The target is a nucleotidyltransferase domain-containing protein from Bacteria.

Target sequence: MPELQVEPKDLRIIQRILRTLVPGMEVWAFGSRVHGENLKPFSDLDLVVISPVPLPCLQMLDLKEAFTESDLPFKVDLLDWSTLGESFRKKIAQSYLVVQLS

Starting nanobody, numbered straight along the chain: QVQLQESGGGLVQAGGSLRLSCAASGSTSGIHGMGWYRQAPGKQRELVAAILTLGITVYANSVKGRFTISRDNAANTVYLQMNSLKPEDTAVYYCNVKIARSLGYLEDYWGQGTQVTVSS

A model of the two together, with the target as the first chain:
């Protein structure tokens, strides 16, 4: 059964930031911390906010800054679903985990 | 436990249409997505179409424009309308249901599969 490849303490930090800055929005994790391929201790965490329309620029900036200023031992790459191309969306949809429900 | 009941498969001539359905029952709270995969002999199972939360749909390139996925949320049922069928669409089609866990955990449930055969 797949689990997000982060420590429980780090997951709590991630979830707190998301709950605070994008409350009520669905967020998925994808990439190496989901499928495990080429995973290294400092591999980035790939997150995408599942927004039907582009997020306000200030909201996305605040979210990115919160992750940068956090105690997480890795970078968080944040994407906005509404801005992604169809091919990338299909790849994400085949292998992801939900880190916040709407 | 989630149980999946698939129906609608069978034999059809090329250019024809079929509609697959899959009803989920049991512990269905938290359904995040429903979809269809297929597997032809000697090939890997591949995603055909999925419908996710917020109505997001995903299609394989090979079926785009010919297949349409939809769901009835009240009945926890997903449908796949397959038009302009080709012999290359011949495969066992599997219903897939994804149920989200609150801690970054996603459970997959699979149907037993329904055969679709497209004759030339």
């Amino acid at each position: 059964m797949p689990e997000l490849q982060v420590e429980p303490k780090d997951l709590r930090i991630i979830q707190r930031i998301l709950r605070t800055l994008v409350p009520g929005m669905e967020v998925w994790a994808f990439g190496s911390r989901v499928h495990g391929e080429n995973l290294k201790p400092f591999s980035d965490l790939d997150l995408v906010v599942i927004s039907p329309v582009p997020l306000p620029c200030l909201q996305m900036l605040d979210l990115k800054e919160a992750f940068t200023e956090s105690d997480l031992p890795f970078k968080v790459d944040l994407l906005d679903w509404s801005t992604l191309g169809e091919s990338f969306r299909k790849k994400i949809a085949q292998s992801y985990l939900v880190v916040q429900l709407s | 436990q989630v149980q999946l009941q698939e129906s609608g498969g069978g034999l059809v001539q090329a250019g024809g249409s079929l509609r697959l359905s899959c009803a989920a029952s049991g512990s269905t709270s938290g359904i995040h997505g429903m979809g269809w995969y297929r597997q032809a002999p000697g090939k890997q199972r591949e995603l055909v179409a999925a419908i996710l939360t917020l109505g997001i749909t995903v299609y394989a390139n090979s079926v785009k424009g010919r297949f349409t996925i939809s769901r009835d949320n009240a009945a926890n049922t997903v449908y796949l309308q397959m038009n302009s069928l080709k012999p290359e669409d011949t495969a066992v089609y599997y219903c897939n249901v994804k149920i989200a866990r609150s801690l970054g955990y996603l459970e997959d449930y699979w149907g037993q599969g329904t055969q679709v055969t497209v004759s030339s």

The complexes and the binding outcomes below are all computed by a model, and none of them is measured.

What does the pair of edits G104V and Y105S do to the strength of the complex? Nothing notable is predicted. Each mutant is compared with the incumbent, the best design so far, which here is the starting nanobody. Both positions sit in CDR3, the longest binding loop. Val104 adds a small greasy side chain where glycine has none, and Ser105 swaps a large aromatic ring for a small polar group. The model can't place the binder with confidence before or after, so there are no contacts to reason from. The incumbent stays.

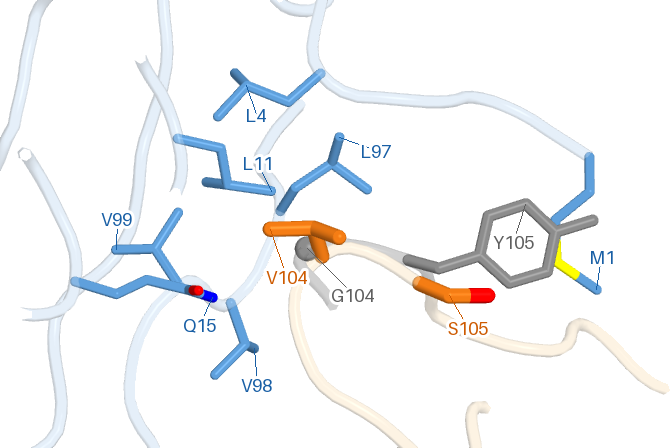
G104V and Y105S in close-up, with old side chains in gray, new ones in orange, and the target's Met1, Leu4, Leu11, Gln15 and Leu97 to Val99 in blue. Here and below, any dashes link polar atoms that lie close in one sampled model; the text follows the consensus of the predictions, so the two can differ.

Is R101W, also in CDR3, likely to strengthen binding? Yes, it is predicted to, by a plain margin. A long, positively charged side chain gives way to a broad aromatic one. The model now settles on a pose, yet Trp101 itself holds no lasting contact with the target. The contacts therefore don't explain the gain. R101W is carried forward.

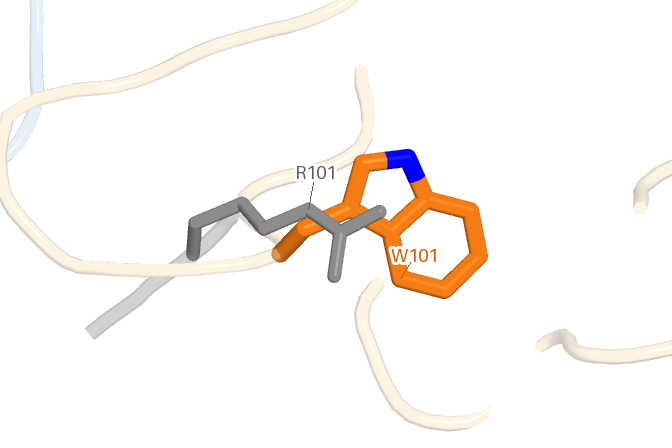
R101W in close-up, where no target residue is near enough to be drawn.

What is the expected binding outcome of L52W together with G104V, relative to the incumbent? Likely improved, again plainly. In CDR2, Leu52 rests against the target's Trp28; Trp52 keeps that contact, adds the target's Ala93, and forms a hydrogen bond to the target's Tyr96. In CDR3, Gly104 offers only backbone hydrogen bonds, to the target's Leu4 and Val98. Val104 keeps the one to Val98 and lays its side chain against the target's Leu11. The added nonpolar contact probably helps, but this mutant can't divide the credit between its edits. Both are carried forward.

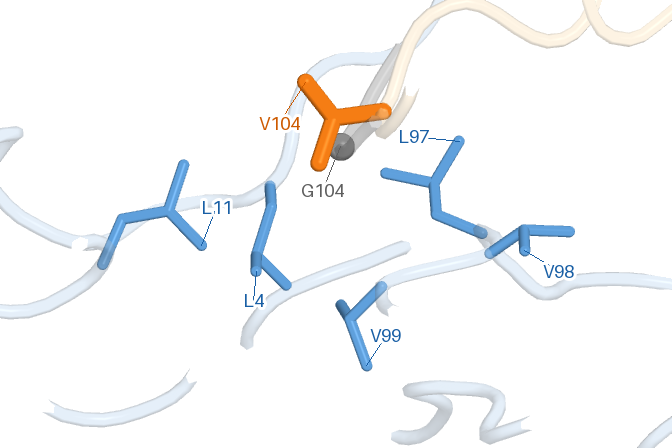
G104V in close-up, with the target's Leu4, Leu11, Leu97, Val98 and Val99.

What does H32N, in CDR1, do to affinity for the target? It lowers it by a large margin, according to the model. In the incumbent, His32 hydrogen-bonds to the target's Glu26 and Tyr96 and also lies against Trp28, Tyr96 and Val98. With Asn32 the confident pose is gone. Asparagine is polar too, but it lacks the aromatic ring, which may be what this mixed polar and greasy spot needs. The incumbent stays.

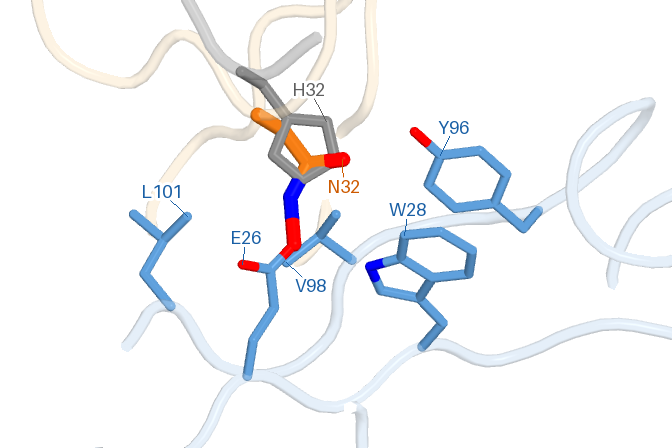
H32N in close-up, with the target's Glu26, Trp28, Tyr96, Val98 and Leu101.

Can G55R, in CDR2, be regarded as beneficial for engagement of the target? No, it is predicted to be detrimental, plainly though not drastically. The edit puts a long, charged side chain where there was none. Neither Gly55 nor Arg55 keeps a steady contact with the target, so the contacts leave the loss unexplained. The incumbent stays.

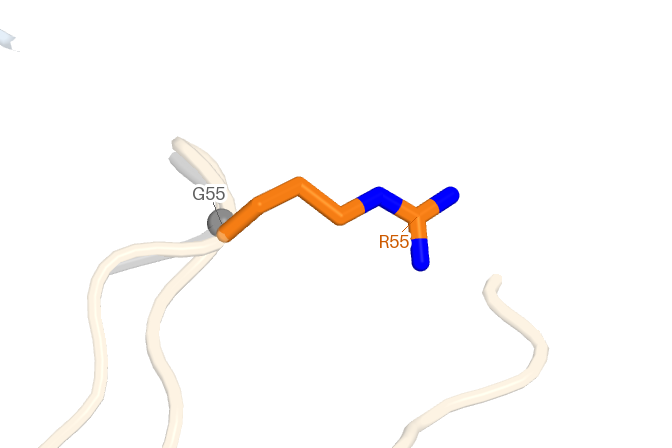
G55R in close-up, where no target residue is near enough to be drawn.

Does the mutant with W52L and Y105L retain less affinity for the target than the incumbent? Yes, far less, by prediction. Trp52 starts out against the target's Trp28 and Ala93, with its hydrogen bond to Tyr96, while Tyr105 covers the target's Met1. After the edits the model finds no confident pose. Leucine is greasy but can't form a side-chain hydrogen bond, which may count against it at 52. Since the edits come together, neither can be blamed alone. The incumbent stays.

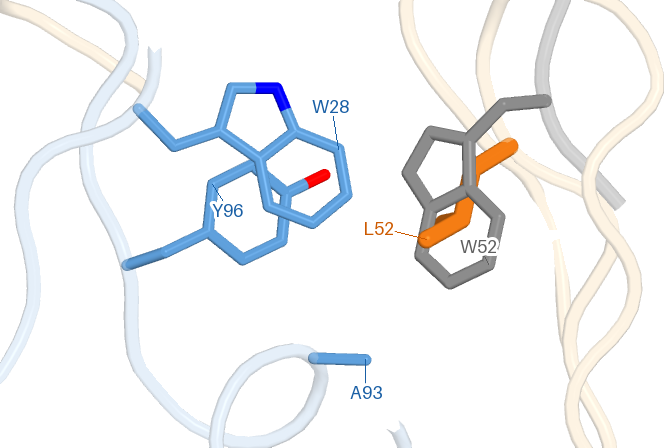
W52L in close-up, with the target's Trp28, Ala93 and Tyr96.

What does W52V, paired with E107M, do to the strength of the complex? It weakens it greatly, the model predicts. Val52 is much smaller than the tryptophan that touches the target's Trp28 and Ala93 and bonds to Tyr96. At the far end of CDR3, Glu107 lies against the target's Met1, and Met107 swaps its charge for a greasy chain. Confidence in the pose disappears. The lost size at 52 is a reasonable suspect, but the pairing leaves it unproven. The incumbent stays.

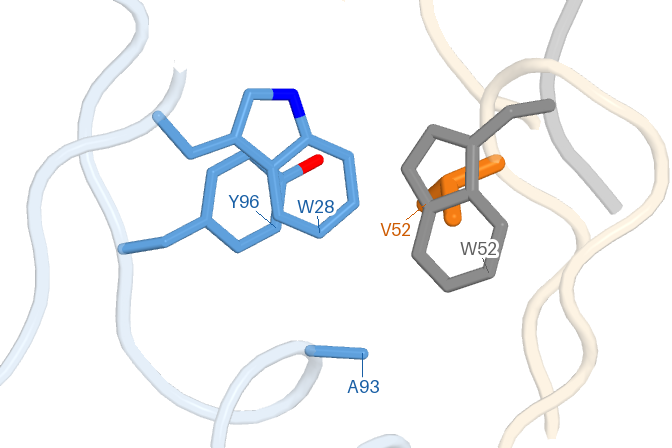
W52V in close-up, with the target's Trp28, Ala93 and Tyr96.

Is the pair L106F and E107I likely to strengthen binding? No, it probably weakens it, and by a lot. Leu106, in CDR3, nestles against the target's Tyr96 and Val98, next to Glu107 on Met1. Phe106 is bulkier, and Ile107 gives up a negative charge. The model no longer commits to a pose. The larger ring may not fit where leucine does, though either edit could be responsible. The incumbent stays.

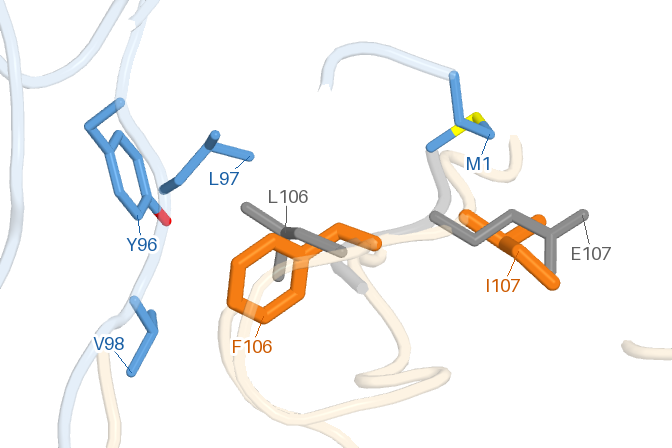
L106F and E107I in close-up, with the target's Met1, Tyr96, Leu97 and Val98.

What is the expected binding outcome of W52I with L106I, relative to the incumbent? Likely impaired, and severely. Ile52 has neither the breadth of tryptophan nor its ability to hydrogen-bond to the target's Tyr96. Ile106 is the same size as leucine but branches closer to the backbone, in a spot facing the target's Tyr96 and Val98. Again no confident pose remains. The change at 52 is the more drastic one chemically, but the mutant doesn't separate the two. The incumbent stays.

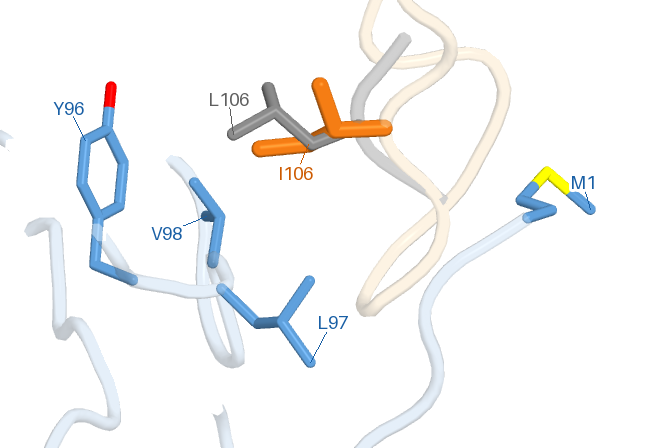
L106I in close-up, with the target's Met1, Tyr96, Leu97 and Val98.

What does A100V, combined with V104F, do to affinity for the target? It raises it by a large margin, the model predicts. Both edits enlarge greasy side chains in CDR3. Ala100 has no steady contact, and Val100 makes only a fleeting one with the target's Val98. Phe104 reaches further than Val104: it keeps Leu11 and the backbone hydrogen bond to Val98, and adds the target's Leu4, Gln15 and Val99. Nearby, the binder's Leu103 now meets Val98 and its Tyr37 meets Gln94. More nonpolar contact is a likely reason, with the credit still shared. Both edits are carried forward.

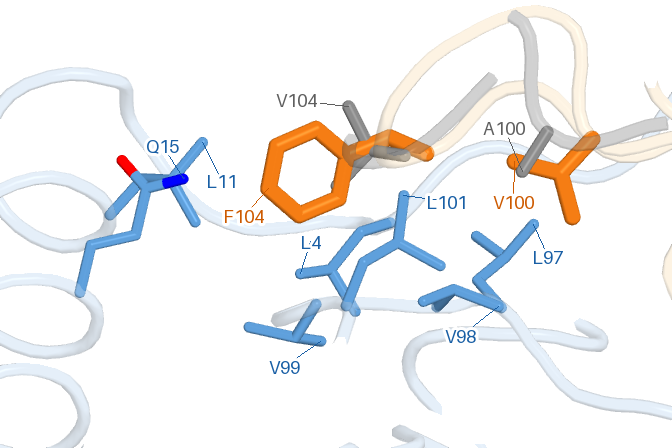
V104F and A100V in close-up, with the target's Leu4, Leu11, Gln15, Leu97 to Val99 and Leu101.

Can H32N be regarded as beneficial for engagement of the target, now that the incumbent has changed? No, it is predicted to be strongly detrimental once more. His32 still bonds to the target's Glu26 and Tyr96 and lies against Trp28, Tyr96 and Val98, and Asn32 still leaves the model without a confident pose. The improved CDR3 doesn't make up for the missing ring, if the ring is indeed what matters. The incumbent stays.

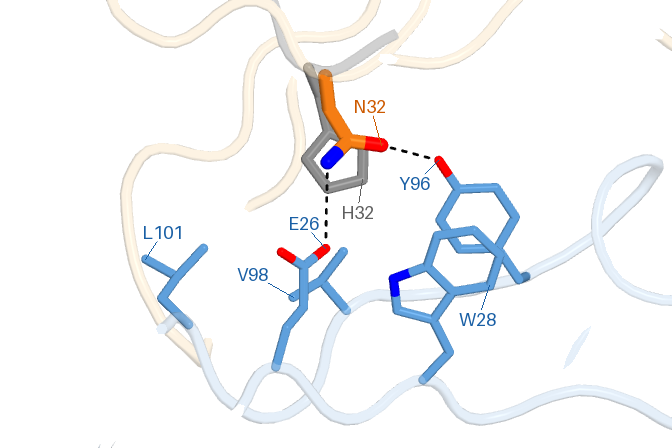
H32N on the newer incumbent in close-up, with the target's Glu26, Trp28, Tyr96, Val98 and Leu101.

Does the mutant with Y59G and K98Y retain less affinity for the target than the incumbent? Yes, far less, by prediction. Residue 59, in CDR2, bonds to the target's Glu86 through its backbone, and Gly59 keeps that bond. Lys98, in CDR3, lies along the target's Tyr96, whereas Tyr98 only grazes Tyr96 and Ala93. Further losses appear elsewhere: the binder's Tyr37 leaves Gln94, its Glu46 drops a salt bridge with Lys90, and its Asn61 drops a hydrogen bond to Ser87. The weaker hold at 98 may contribute, but the edits aren't separated. The incumbent stays.

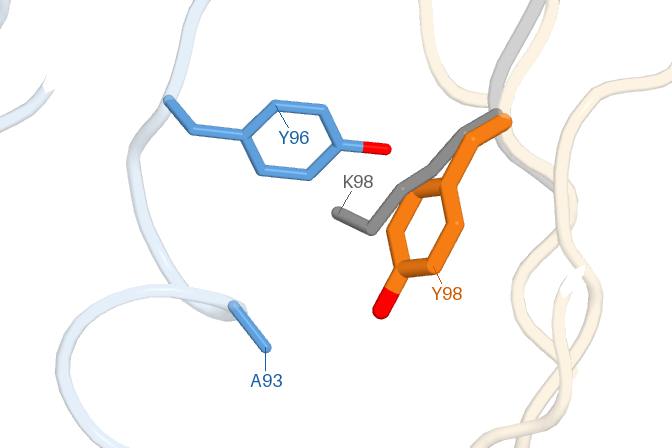
K98Y in close-up, with the target's Ala93 and Tyr96.

What does L103W, in CDR3, do to the strength of the complex? It weakens it, plainly, in the model's estimate. Leu103 lies along the target's edge from Val98 through Val99 and Gln100 to Leu101. Trp103 abandons all four and only brushes Gln15. The binder's Tyr37, Glu46 and Phe104 also lose contacts, with Gln94, Lys90 and Leu4 in turn. Tryptophan is probably too large for leucine's place. The incumbent stays.

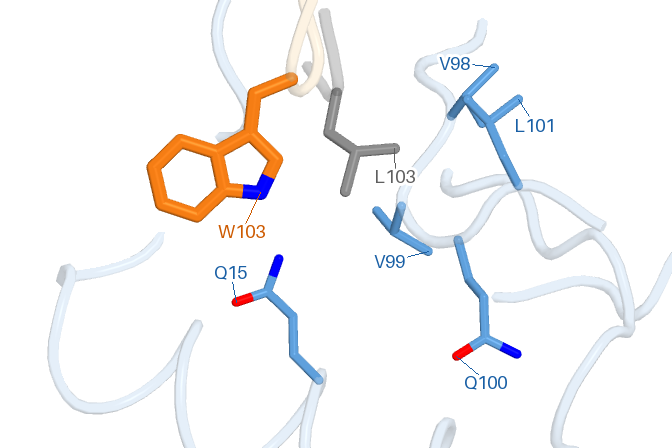
L103W in close-up, with the target's Gln15 and Val98 to Leu101.

Is the pair F104V and L106I likely to strengthen binding? No, it is probably neutral. Val104 keeps the target's Leu4, Leu11 and Val99 and the backbone bond to Val98, giving up only Gln15. Ile106 holds on to Tyr96 and adds Leu97. Trp52 gains contact with Tyr96, while the binder's Tyr37 loses Gln94. Gains and losses look roughly balanced, which fits the result. The incumbent stays.

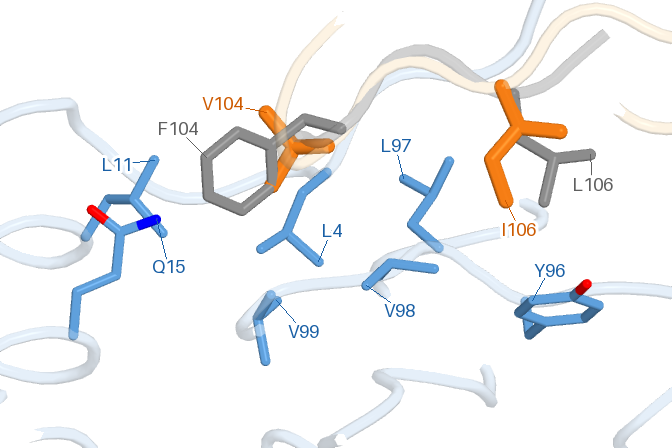
F104V and L106I in close-up, with the target's Leu4, Leu11, Gln15 and Tyr96 to Val99.

What is the expected binding outcome of K98W with F104I, relative to the incumbent? Likely impaired, by a large margin. Trp98 replaces a flexible, charged chain that lies against the target's Tyr96. Ile104 replaces the ring set among Leu4, Leu11, Gln15 and Val99. No confident pose survives. Losing the lysine may matter, since position 98 also fares badly with tyrosine, but that mutant is a pair as well. The incumbent stays.

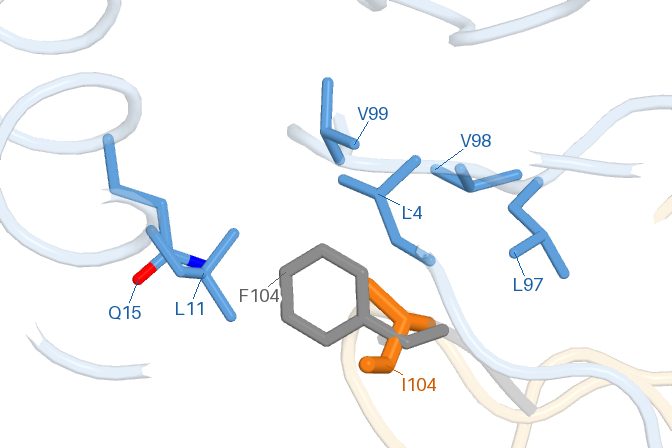
F104I in close-up, with the target's Leu4, Leu11, Gln15 and Leu97 to Val99.

What does F104V do to affinity for the target when it is made alone? It raises it, plainly, the model predicts. Val104 gives up Gln15 but keeps Leu4, Leu11, Val99 and the backbone bond to Val98, and the binder's Val100 now rests firmly on Val98. A compact greasy side chain seems to suit this spot better than a ring. There is a bonus lesson: this mutant differs from the incumbent before A100V and V104F only by A100V, so that earlier gain traces to Val100, not Phe104. F104V is carried forward.

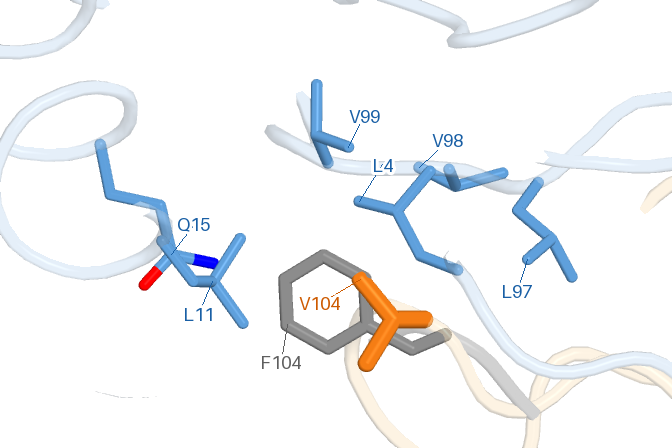
F104V in close-up, with the target's Leu4, Leu11, Gln15 and Leu97 to Val99.

Can Y105V be regarded as beneficial for engagement of the target? No, it is predicted to be inconsequential. Tyr105 touches only the target's Met1, and Val105 touches it too. One nonpolar contact replaces another, which probably explains the level result. The incumbent stays.

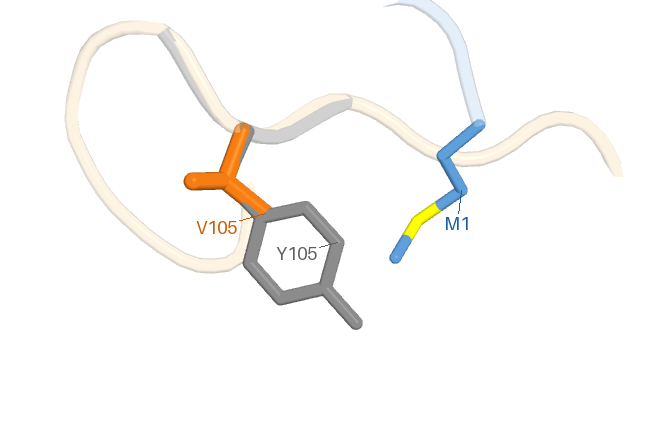
Y105V in close-up, with the target's Met1.

Does the Y105N mutant retain less affinity for the target than the incumbent? Yes, it is predicted to retain plainly less. Asn105 loses steady contact with Met1, and the binder's His32 stops resting on Glu26. A small polar side chain is a poor partner for greasy methionine, which likely accounts for part of the drop. The incumbent stays.

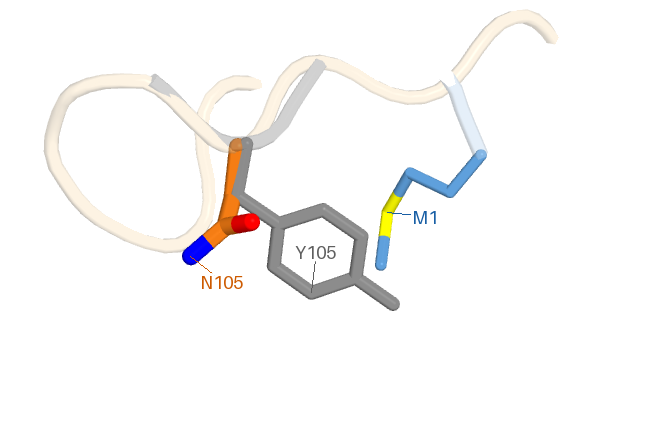
Y105N in close-up, with the target's Met1.

What does L103F do to the strength of the complex? It weakens it greatly, by prediction. Phe103 turns from Val98, Val99, Gln100 and Leu101 to Gln15, much as Trp103 does. The binder's Val104 loses Leu4, and its His32 loses Glu26. A ring at 103 seems to be more than the site accommodates. The incumbent stays.

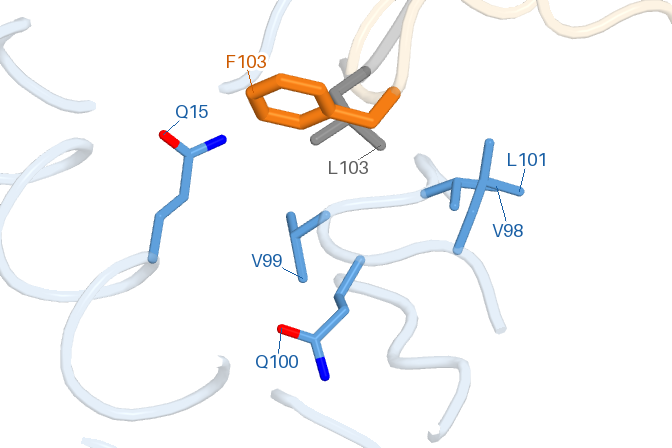
L103F in close-up, with the target's Gln15 and Val98 to Leu101.

That leaves the incumbent as the best design overall. It carries L52W, A100V, R101W and G104V, and is predicted to bind far better than the starting nanobody.

Final design: QVQLQESGGGLVQAGGSLRLSCAASGSTSGIHGMGWYRQAPGKQRELVAAIWTLGITVYANSVKGRFTISRDNAANTVYLQMNSLKPEDTAVYYCNVKIVWSLVYLEDYWGQGTQVTVSS

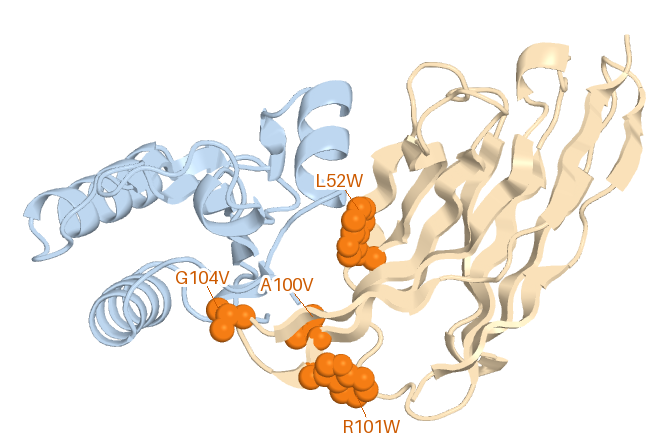
The whole final complex, with the target in pale blue, the binder in pale orange, and the side chains that differ from the start as orange spheres.

What does this target want from a binder? The predictions favor a greasy CDR3 along the target's strand from Leu97 to Gln100 and the nearby Leu4 and Leu11. Leucine suits 103, where both aromatic rings lose out. Valine suits 100, and valine also beats phenylalanine at 104. At 106 leucine looks safest: adding L106I to F104V cancels the gain that F104V gives alone. Position 105 needs something nonpolar over Met1, and tyrosine or valine serves equally.

Around the target's Trp28 and Tyr96, the predictions favor side chains that combine a ring with hydrogen bonding. His32 is the clearest case, since asparagine fails there twice. Trp52 fits the same pattern, though every edit at 52 comes with a partner. Lys98 is best kept, with the same reservation. Trp101 helps for reasons the contacts don't show.

What to avoid, on these predictions, is arginine at 55, rings at 103, asparagine at 32 or 105, and shrinking Trp52. Contacts at the edge, such as the binder's Lys64 with Glu86 and its Asn61 with Ser87, also belong to the final interface, but no edit tests them directly.